# Side-chain substitutions in a minibinder against a DUF4426 protein

The target is a DUF4426 domain-containing protein from Alteromonadaceae, with the sequence: MNKEANTKMKIKFICLSAWVIFAAISAQASAEIKKDLGDWEVHYIALTTTFLSPEIARANNIVRSGRNALVNISVLNKRTKEAQEVNITGTARNLLGTSKTLAFTQVKEGKAIYYLASVGFSDKEILRFDIDINQGRSNQNLQFQQTMYVED

The starting design is a 73-residue minibinder: SAEERDKIALAQLKALFDILKDAYDLAKDAIKNTSSDENREEFKEQAKTLSIQILPTQIKMQAVIQQLKAYHQ

Here is the predicted structure of the unmutated complex.
Amino acid sequence: MNKEANTKMKIKFICLSAWVIFAAISAQASAEIKKDLGDWEVHYIALTTTFLSPEIARANNIVRSGRNALVNISVLNKRTKEAQEVNITGTARNLLGTSKTLAFTQVKEGKAIYYLASVGFSDKEILRFDIDINQGRSNQNLQFQQTMYVED
Amino acid sequence: SAEERDKIALAQLKALFDILKDAYDLAKDAIKNTSSDENREEFKEQAKTLSIQILPTQIKMQAVIQQLKAYHQ
């Protein structure tokens, strides 16, 4: 038996199973920040990137820093909960009016679809996010703000 | 309760993360040890897929951690 073939099959099984298991776990959790926008349920969060393991941050081209935030957006059909492929653009603006463009990257695995952007921040800075989400004739705007705290 | 569900979800996410991270490390080791260019490229693709699956798992873990802290404020 070729041990490389066994390794490939084991990893393949794990990959095929993981997104289903993740979705089941996530459906149980109450920790959801979301907003109903038209026919969509939009999940959003901004987190300092230090929670990521260094290897995973590097593999996904994310700068891991106590002064860097990851913006994660997931767009679901409100009734079916199916992940939606969308066009997404946005900005983050501080209270001084300085605006930074959010460059979103799509991450797609199995049926899961996420949109990620990075933005740097200063301690206790309030960032106002303004995000446009488009799919065909559906156009929606998500706005939220968050105070960011530098992590050591 | 919502707090109890979140504690269970976090434990489950940690277990999933451990399984995915072990598989990722296995793929990385296989990249180094394979003698075949075809197999090496396949293991590289598997490592990429696993890194993409680990990312949302860690994000959700952090979101649940923040919510668990919030219950006690």
């Amino acid at each position: 038996m070729n041990k490389e073939a066994n390794t490939k099959m084991k990893i393949k099984f794990i990959c095929l199973s993981a997104w289903v298991i993740f979705a089941a776990i996530s459906a149980q959790a109450s920790a959801e920040i979301k907003k109903d926008l038209g026919d969509w349920e939009v999940h959003y969060i901004a987190l300092t990137t230090t929670f990521l393991s260094p290897e995973i941050a590097r593999a996904n081209n994310i700068v891991r820093s106590g002064r860097n935030a990851l913006v994660n957006i997931s767009v679901l059909n409100k009734r079916t909960k199916e992940a939606q492929e969308v066009n997404i653009t946005g900005t983050a603006r501080n209270l001084l009016g300085t605006s930074k463009t959010l460059a979103f990257t799509q991450v797609k695995e199995g049926k899961a679809i996420y949109y990620l952007a990075s933005v740097g921040f200063s301690d206790k800075e309030i960032l106002r996010f303004d995000i446009d989400i488009n799919q065909g004739r559906s156009n929606q705007n998500l706005q939220f703000q968050q105070t960011m705290y530098v992590e050591d | 309760s919502a707090e109890e569900r979140d504690k269970i979800a976090l434990a489950q996410l940690k277990a999933l993360f451990d399984i995915l991270k072990d598989a990722y490390d296995l793929a990385k080791d296989a990249i180094k040890n394979t003698s075949s260019d075809e197999n090496r490229e396949e293991f590289k693709e598997q490592a990429k897929t696993l890194s993409i699956q680990i990312l949302p798992t860690q994000i959700k873990m952090q979101a649940v951690i923040q919510q668990l802290k919030a219950y006690h404020q």

The binder presents two helices to a site in several parts. A helical stretch near the target's N-terminus displays Ile11, Cys15, Ala18, Phe22 and Ile25, and leads into a loop at Ala29–Glu32. A second target segment runs from Phe51 to Ile62, and strands contribute Leu47, Leu70, Glu109 and Tyr114.

All structures and binding effects here are computational predictions, with no experimental measurement behind them. Each mutant carries one substitution in the binder and is compared with the reference, meaning the best design so far.

## The target's N-terminal helix and Phe51 patch

The first mutant is T57V, in the binder's second helix, where Thr57 only grazes target Phe22. The predicted effect is positive, and the mutant becomes the reference. Val57 now rests against the Phe22 ring. Valine has nearly the shape of threonine, with a methyl in place of the hydroxyl, so it probably offers the ring a better nonpolar surface without needing more room.

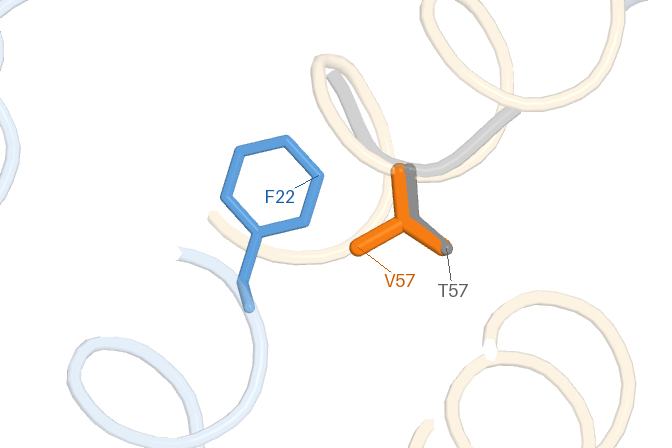
T57V beside target Phe22, with the old side chain in gray, the new one in orange and target residues in blue. Only one of the repeated predictions is pictured each time, with dashes for its possible hydrogen bonds; only those that persist from model to model count as bonds in the text.

L16M changes a leucine in the first helix that lies against target Ile21, Phe22 and Ile25. The predicted effect is neutral, and Leu16 stays. Methionine keeps those partners and reaches target Ala18 as well, but binder Leu20 loses its own contact with Ala18. The hydrophobic coverage seems to be redistributed rather than increased.

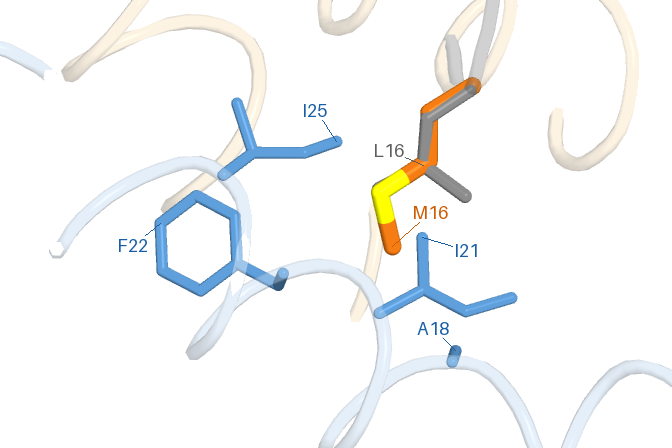
L16M with target Ala18, Ile21, Phe22 and Ile25.

In the second helix, Q62L replaces a glutamine that leans on target Leu47 and Phe51. The result is a predicted loss, so the reference is unchanged. Leucine touches the same residues, but binder Gln58 and Ile59 both stop packing against Phe51, while Ile59 picks up Leu47. The branched side chain may disturb how its neighbors fit around the ring, even though its chemistry looks well matched to the patch.

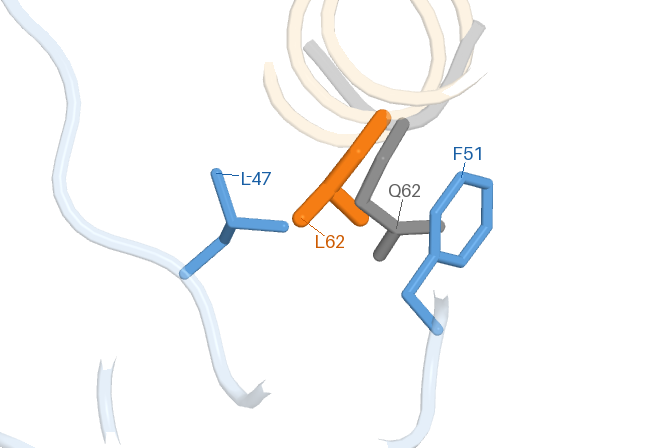
Q62L with target Leu47 and Phe51.

One helical turn away is Q58R. Binder Gln58 hydrogen-bonds to the backbone of target Phe51 and Ser53, and lies against Phe51 and Leu52. This mutant shows a large predicted loss and is discarded. Arginine retains only the packing with Phe51. Binder Tyr24 and Ile52 find new contacts, but the links from binder Ser51 to target Asn60, Gln53 to Glu109 and Ile54 to Ile56 disappear. Glutamine can both donate and accept hydrogen bonds, whereas the longer arginine side chain only donates and probably fits this backbone poorly.

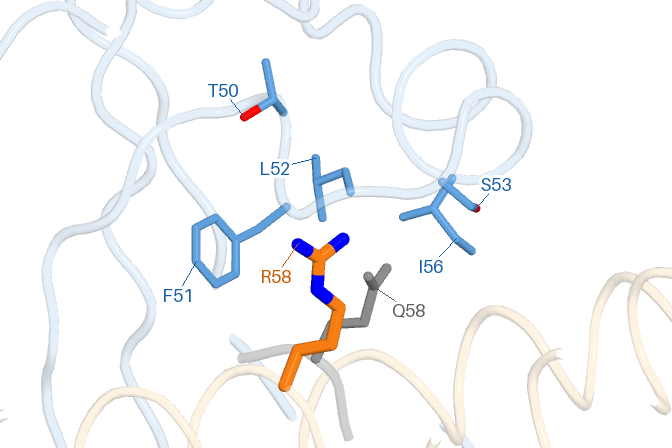
Q58R with target Thr50, Phe51, Leu52, Ser53 and Ile56.

Q53L alters another second-helix glutamine, which touches target Cys15 and Glu109 and hydrogen-bonds to the backbone of the former and to the latter. There is neither a predicted gain nor a loss, and Gln53 is kept. Leucine holds only the Cys15 packing, while binder Thr49 takes up contact with Glu109 and the bonds around target Ser30 rearrange. The lost hydrogen bonds may be worth little more than the cost of stripping water from the amide.

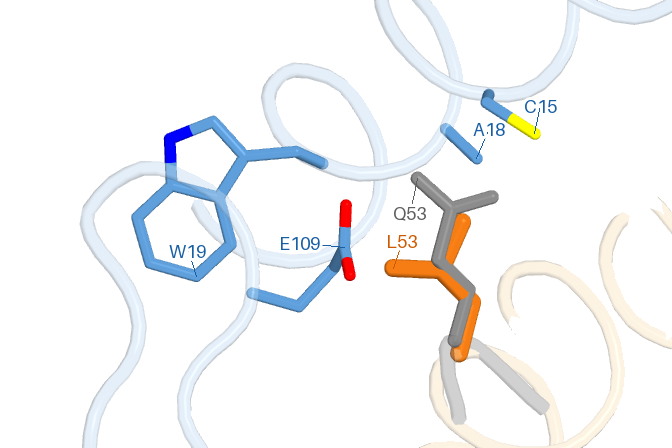
Q53L with target Cys15, Ala18, Trp19 and Glu109.

## The target's Glu55–Asn60 helix and the surface near Tyr114

Back on the first helix, Y24H replaces a tyrosine that sits against target Ile56 in the current reference. The prediction is essentially unchanged, so the tyrosine remains. Histidine lies against target Glu55 instead, and binder Lys28 gains packing and a salt bridge with that glutamate. A nonpolar contact appears to be traded for polar ones of similar value.

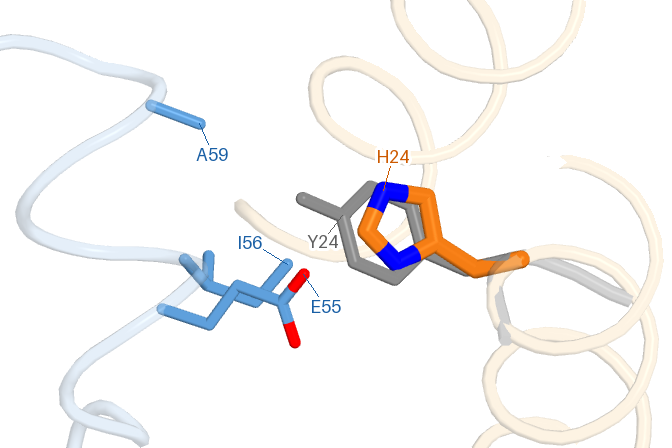
Y24H with target Glu55, Ile56 and Ala59.

K21F is on the same helix. Binder Lys21 forms a salt bridge with target Glu55 in the starting model, but hardly reaches it in the reference. Here the predicted effect is positive, and Phe21 joins Val57 in the new reference. The ring lies across both Glu55 and Ile56 of the target. Covering the isoleucine and the glutamate's methylene groups is probably worth more than a loosely held charge pair.

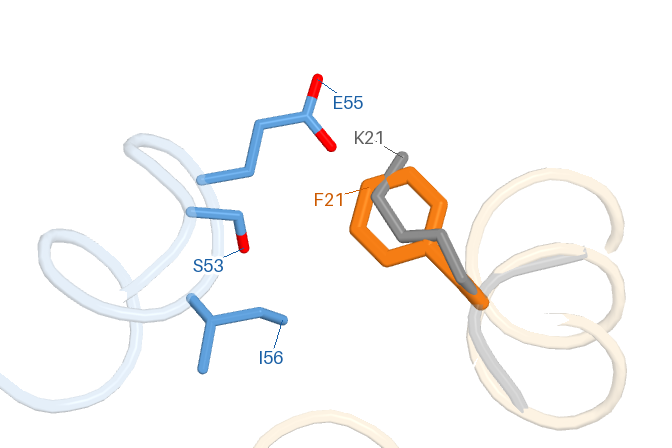
K21F with target Ser53, Glu55 and Ile56.

P56M changes a proline within the second helix that contacts target Phe22 and Tyr114. A predicted gain follows, and Met56 is carried forward. Methionine has the same aromatic partners. Around it, binder Tyr24 gains contact with target Ile56, Ile52 with Val107, and Gln58 with the Phe51 backbone, while binder Leu16, Leu55 and Ile59 give up some packing. The flexible, sulfur-containing side chain may fit the rings better, and removing proline restores a backbone NH to the helix. This mutant cannot separate the two explanations.

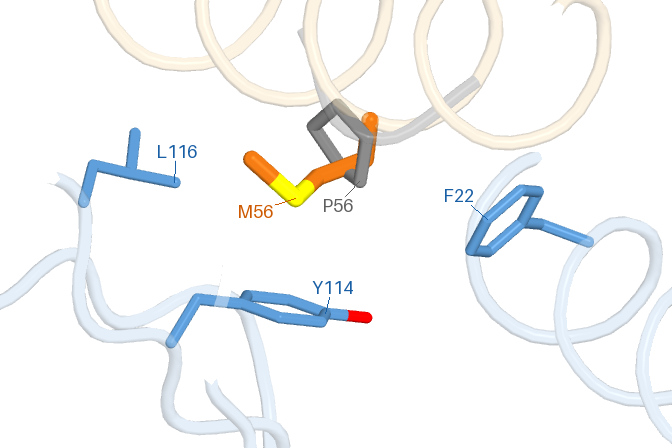
P56M with target Phe22, Tyr114 and Leu116.

S51L enlarges a second-helix serine whose backbone hydrogen-bonds to target Asn60. The predicted effect is negative, and Ser51 stays. Leucine reaches target Ala59, but the Asn60 bond is gone. Binder Tyr24 also leaves target Ile56 to bond with Glu55, while binder Leu55 gains contact with Ile56. A side chain can affect a backbone interaction indirectly, and here the extra bulk plausibly keeps the backbone from approaching Asn60.

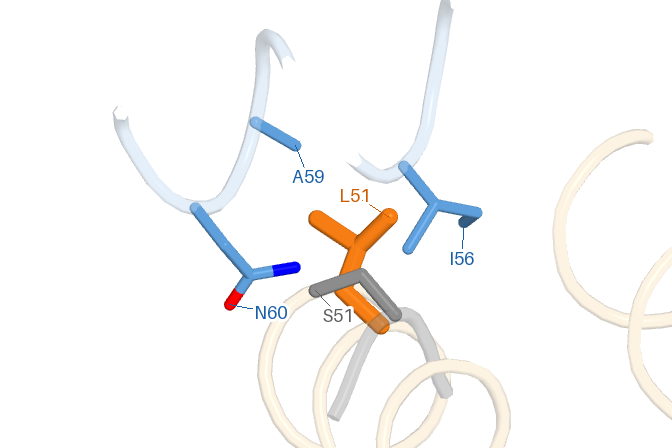
S51L with target Ile56, Ala59 and Asn60.

## The target's Ser30 loop and the strand carrying Leu47

Near the binder's C-terminus, Y71H replaces a tyrosine that hydrogen-bonds to target Ser30. The predicted effect is neutral, and the reference stands. The shorter histidine makes no lasting contact with the target. This suggests that the bond adds little, as is common at the edge of an interface, where water competes for the same groups.

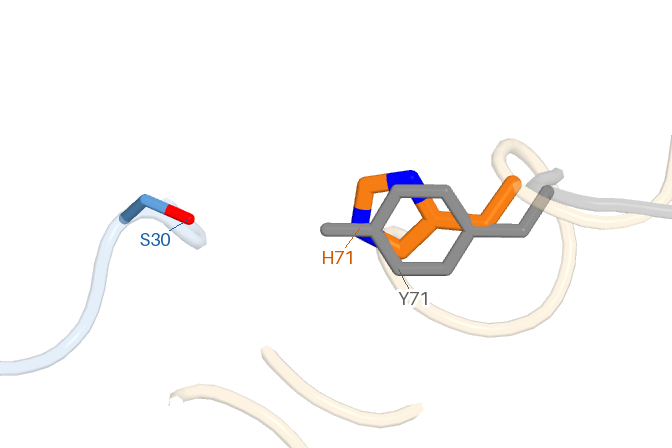
Y71H with target Ser30.

A63N concerns a second-helix alanine that only brushes target Ala31, Ile45 and Leu47. No gain or loss is predicted, and Ala63 is retained. Asparagine settles against Ile45, while binder Gln58 loses its bond to the target's Phe51 backbone. There seems to be room for a larger residue, but an amide has little to offer an isoleucine.

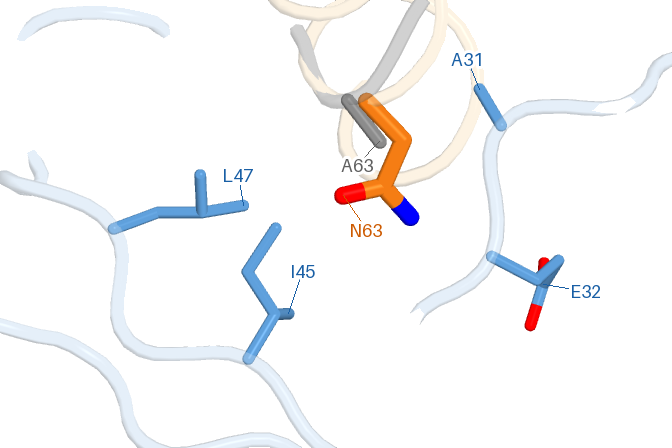
A63N with target Ala31, Glu32, Ile45 and Leu47.

Q62E returns to the binder glutamine that rests on target Leu47 and Phe51. This mutant is predicted to be on a par with the reference and is not adopted. Glutamate keeps both contacts, with no changes elsewhere. Taken with Q62L, this suggests that the position needs glutamine's shape or a polar tip, and that a negative charge on the tip makes little difference.

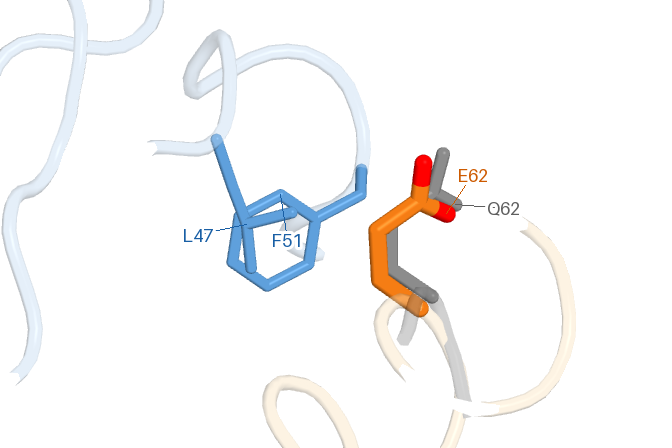
Q62E with target Leu47 and Phe51.

## Along the binder's two helices

D25Q removes a negative charge from the first helix, where Asp25 sits near the similarly charged target Glu55. The predicted effect is neutral, leaving Asp25 in place. Glutamine hydrogen-bonds to Glu55 and binder Ala9 gains contact with target Ala29, but binder Gln58 loses its bond to the Phe51 backbone. The repulsion may be mild to begin with, or the changes may cancel.

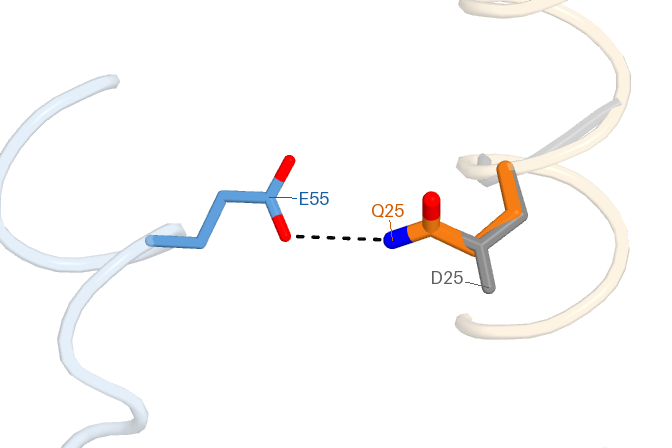
D25Q with target Glu55.

Also in the first helix, L20S shortens a leucine that contacts target Ala18. The prediction stays about level, and the reference keeps Leu20. Serine scarcely reaches Ala18, while binder Phe43 gains contact with target Ile11. Either that compensates, or the leucine contributes little at this spot.

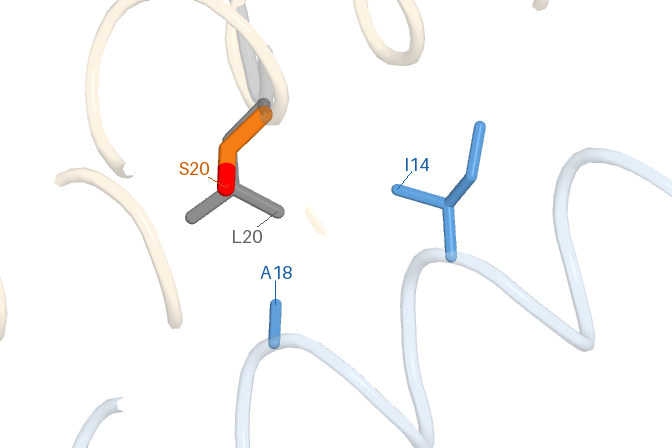
L20S with target Ile14 and Ala18.

Q58R is now made in the reference containing Phe21, Met56 and Val57. Here binder Gln58 lies against target Phe51 and Leu52, and hydrogen-bonds to the backbone of Phe51 and Ser53 and to the Ser53 side chain. The outcome is a predicted loss, and Gln58 is kept. This time arginine preserves the packing and the Phe51 bond, but again fails to bond with Ser53. That shared feature points to Ser53 as an important partner, and the better-preserved surroundings may explain why the loss is smaller than before.

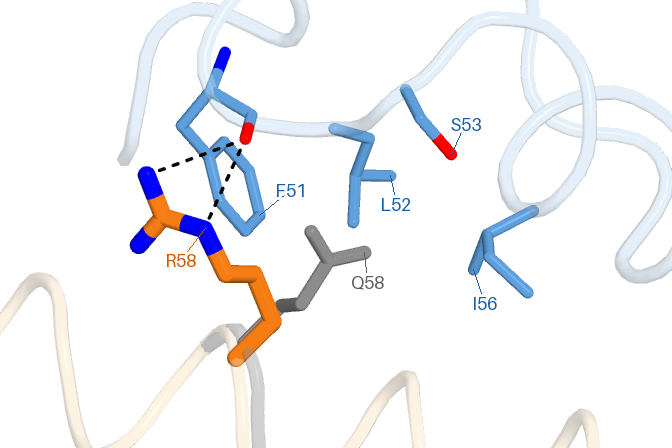
Q58R with target Phe51, Leu52, Ser53 and Ile56.

V64A trims a second-helix valine that makes only glancing contact with target Ala29 and Ala31. The predicted effect is neutral, so Val64 remains. Alanine has no persistent partner on the target, and binder Lys60 loses contact with target Ser26. The valine probably buries too little surface for its removal to matter.

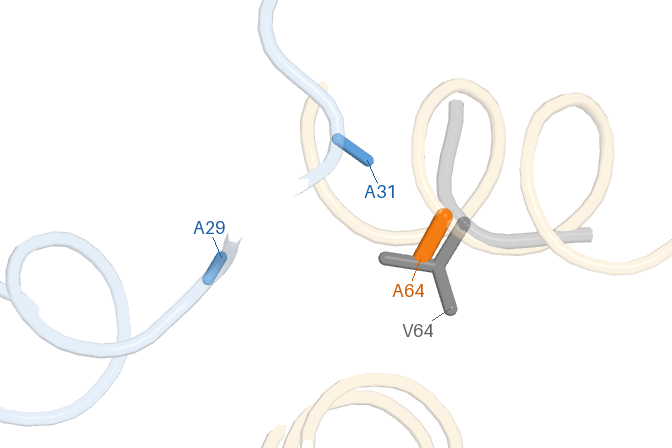
V64A with target Ala29 and Ala31.

T49I replaces a second-helix threonine that rests against target Cys15. It brings no appreciable predicted change and is not carried forward. Isoleucine touches the same cysteine and finds no other partner. Unlike at position 57, replacing threonine with a nonpolar residue creates no new contact, which may be why nothing is gained.

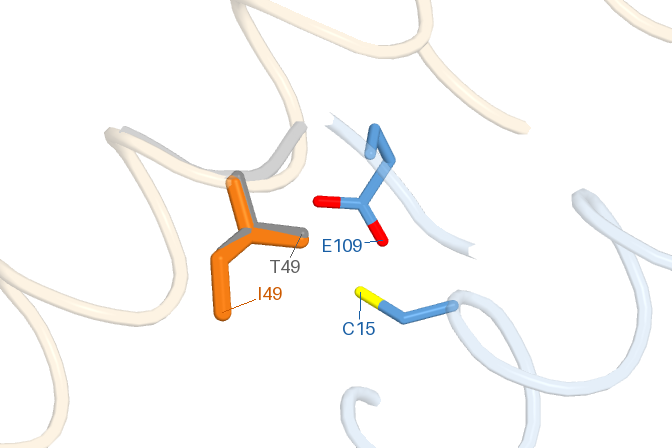
T49I with target Cys15 and Glu109.

## The complex and the target's preferences

The best design overall is K21F/P56M/T57V. It shows a large predicted gain over the starting design, and its interface is modelled with confidence.

Its sequence is: SAEERDKIALAQLKALFDILFDAYDLAKDAIKNTSSDENREEFKEQAKTLSIQILMVQIKMQAVIQQLKAYHQ

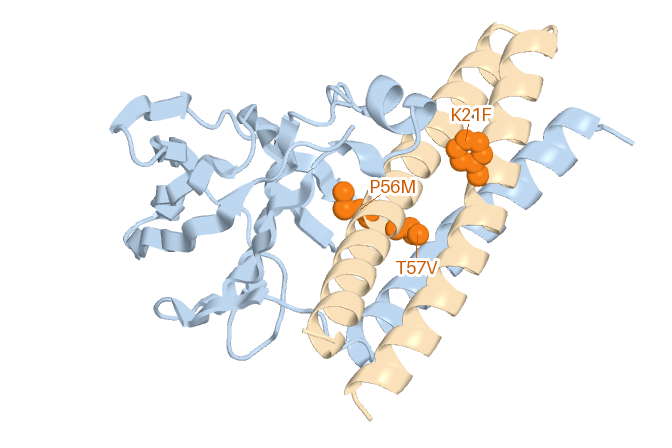
The whole final complex, with the target in pale blue, the binder in pale orange and the side chains that differ from the start as orange spheres.

The predictions favor nonpolar side chains around target Phe22 and Ile56. At binder position 57, a compact valine suits Phe22, and at 56, methionine is preferred to proline against Phe22 and Tyr114. At 21, an aromatic ring over target Glu55 and Ile56 does better than lysine. Binder Leu13, Leu16, Leu50, Leu55 and Ile59 extend the hydrophobic surface, although of these only Leu16 is tested, and it tolerates methionine.

Along the target's Phe51–Asn60 segment, the predictions favor a close polar fit. Binder position 58 does best with the glutamine that bonds to Ser53, position 51 with a small serine that lets the backbone reach Asn60, and position 62 with glutamine or glutamate beside Leu47 and Phe51. The substitutions to avoid are arginine at 58 and leucine at 51 or 62.

Binder positions 20, 24, 25, 49, 53, 63, 64 and 71 each accept the substitution tried with little predicted effect. An extra hydrogen bond or a greasier side chain is therefore not enough by itself. The predictions favor nonpolar surface that fits against the target's hydrophobic residues while preserving the hydrogen bonds to Ser53 and Asn60.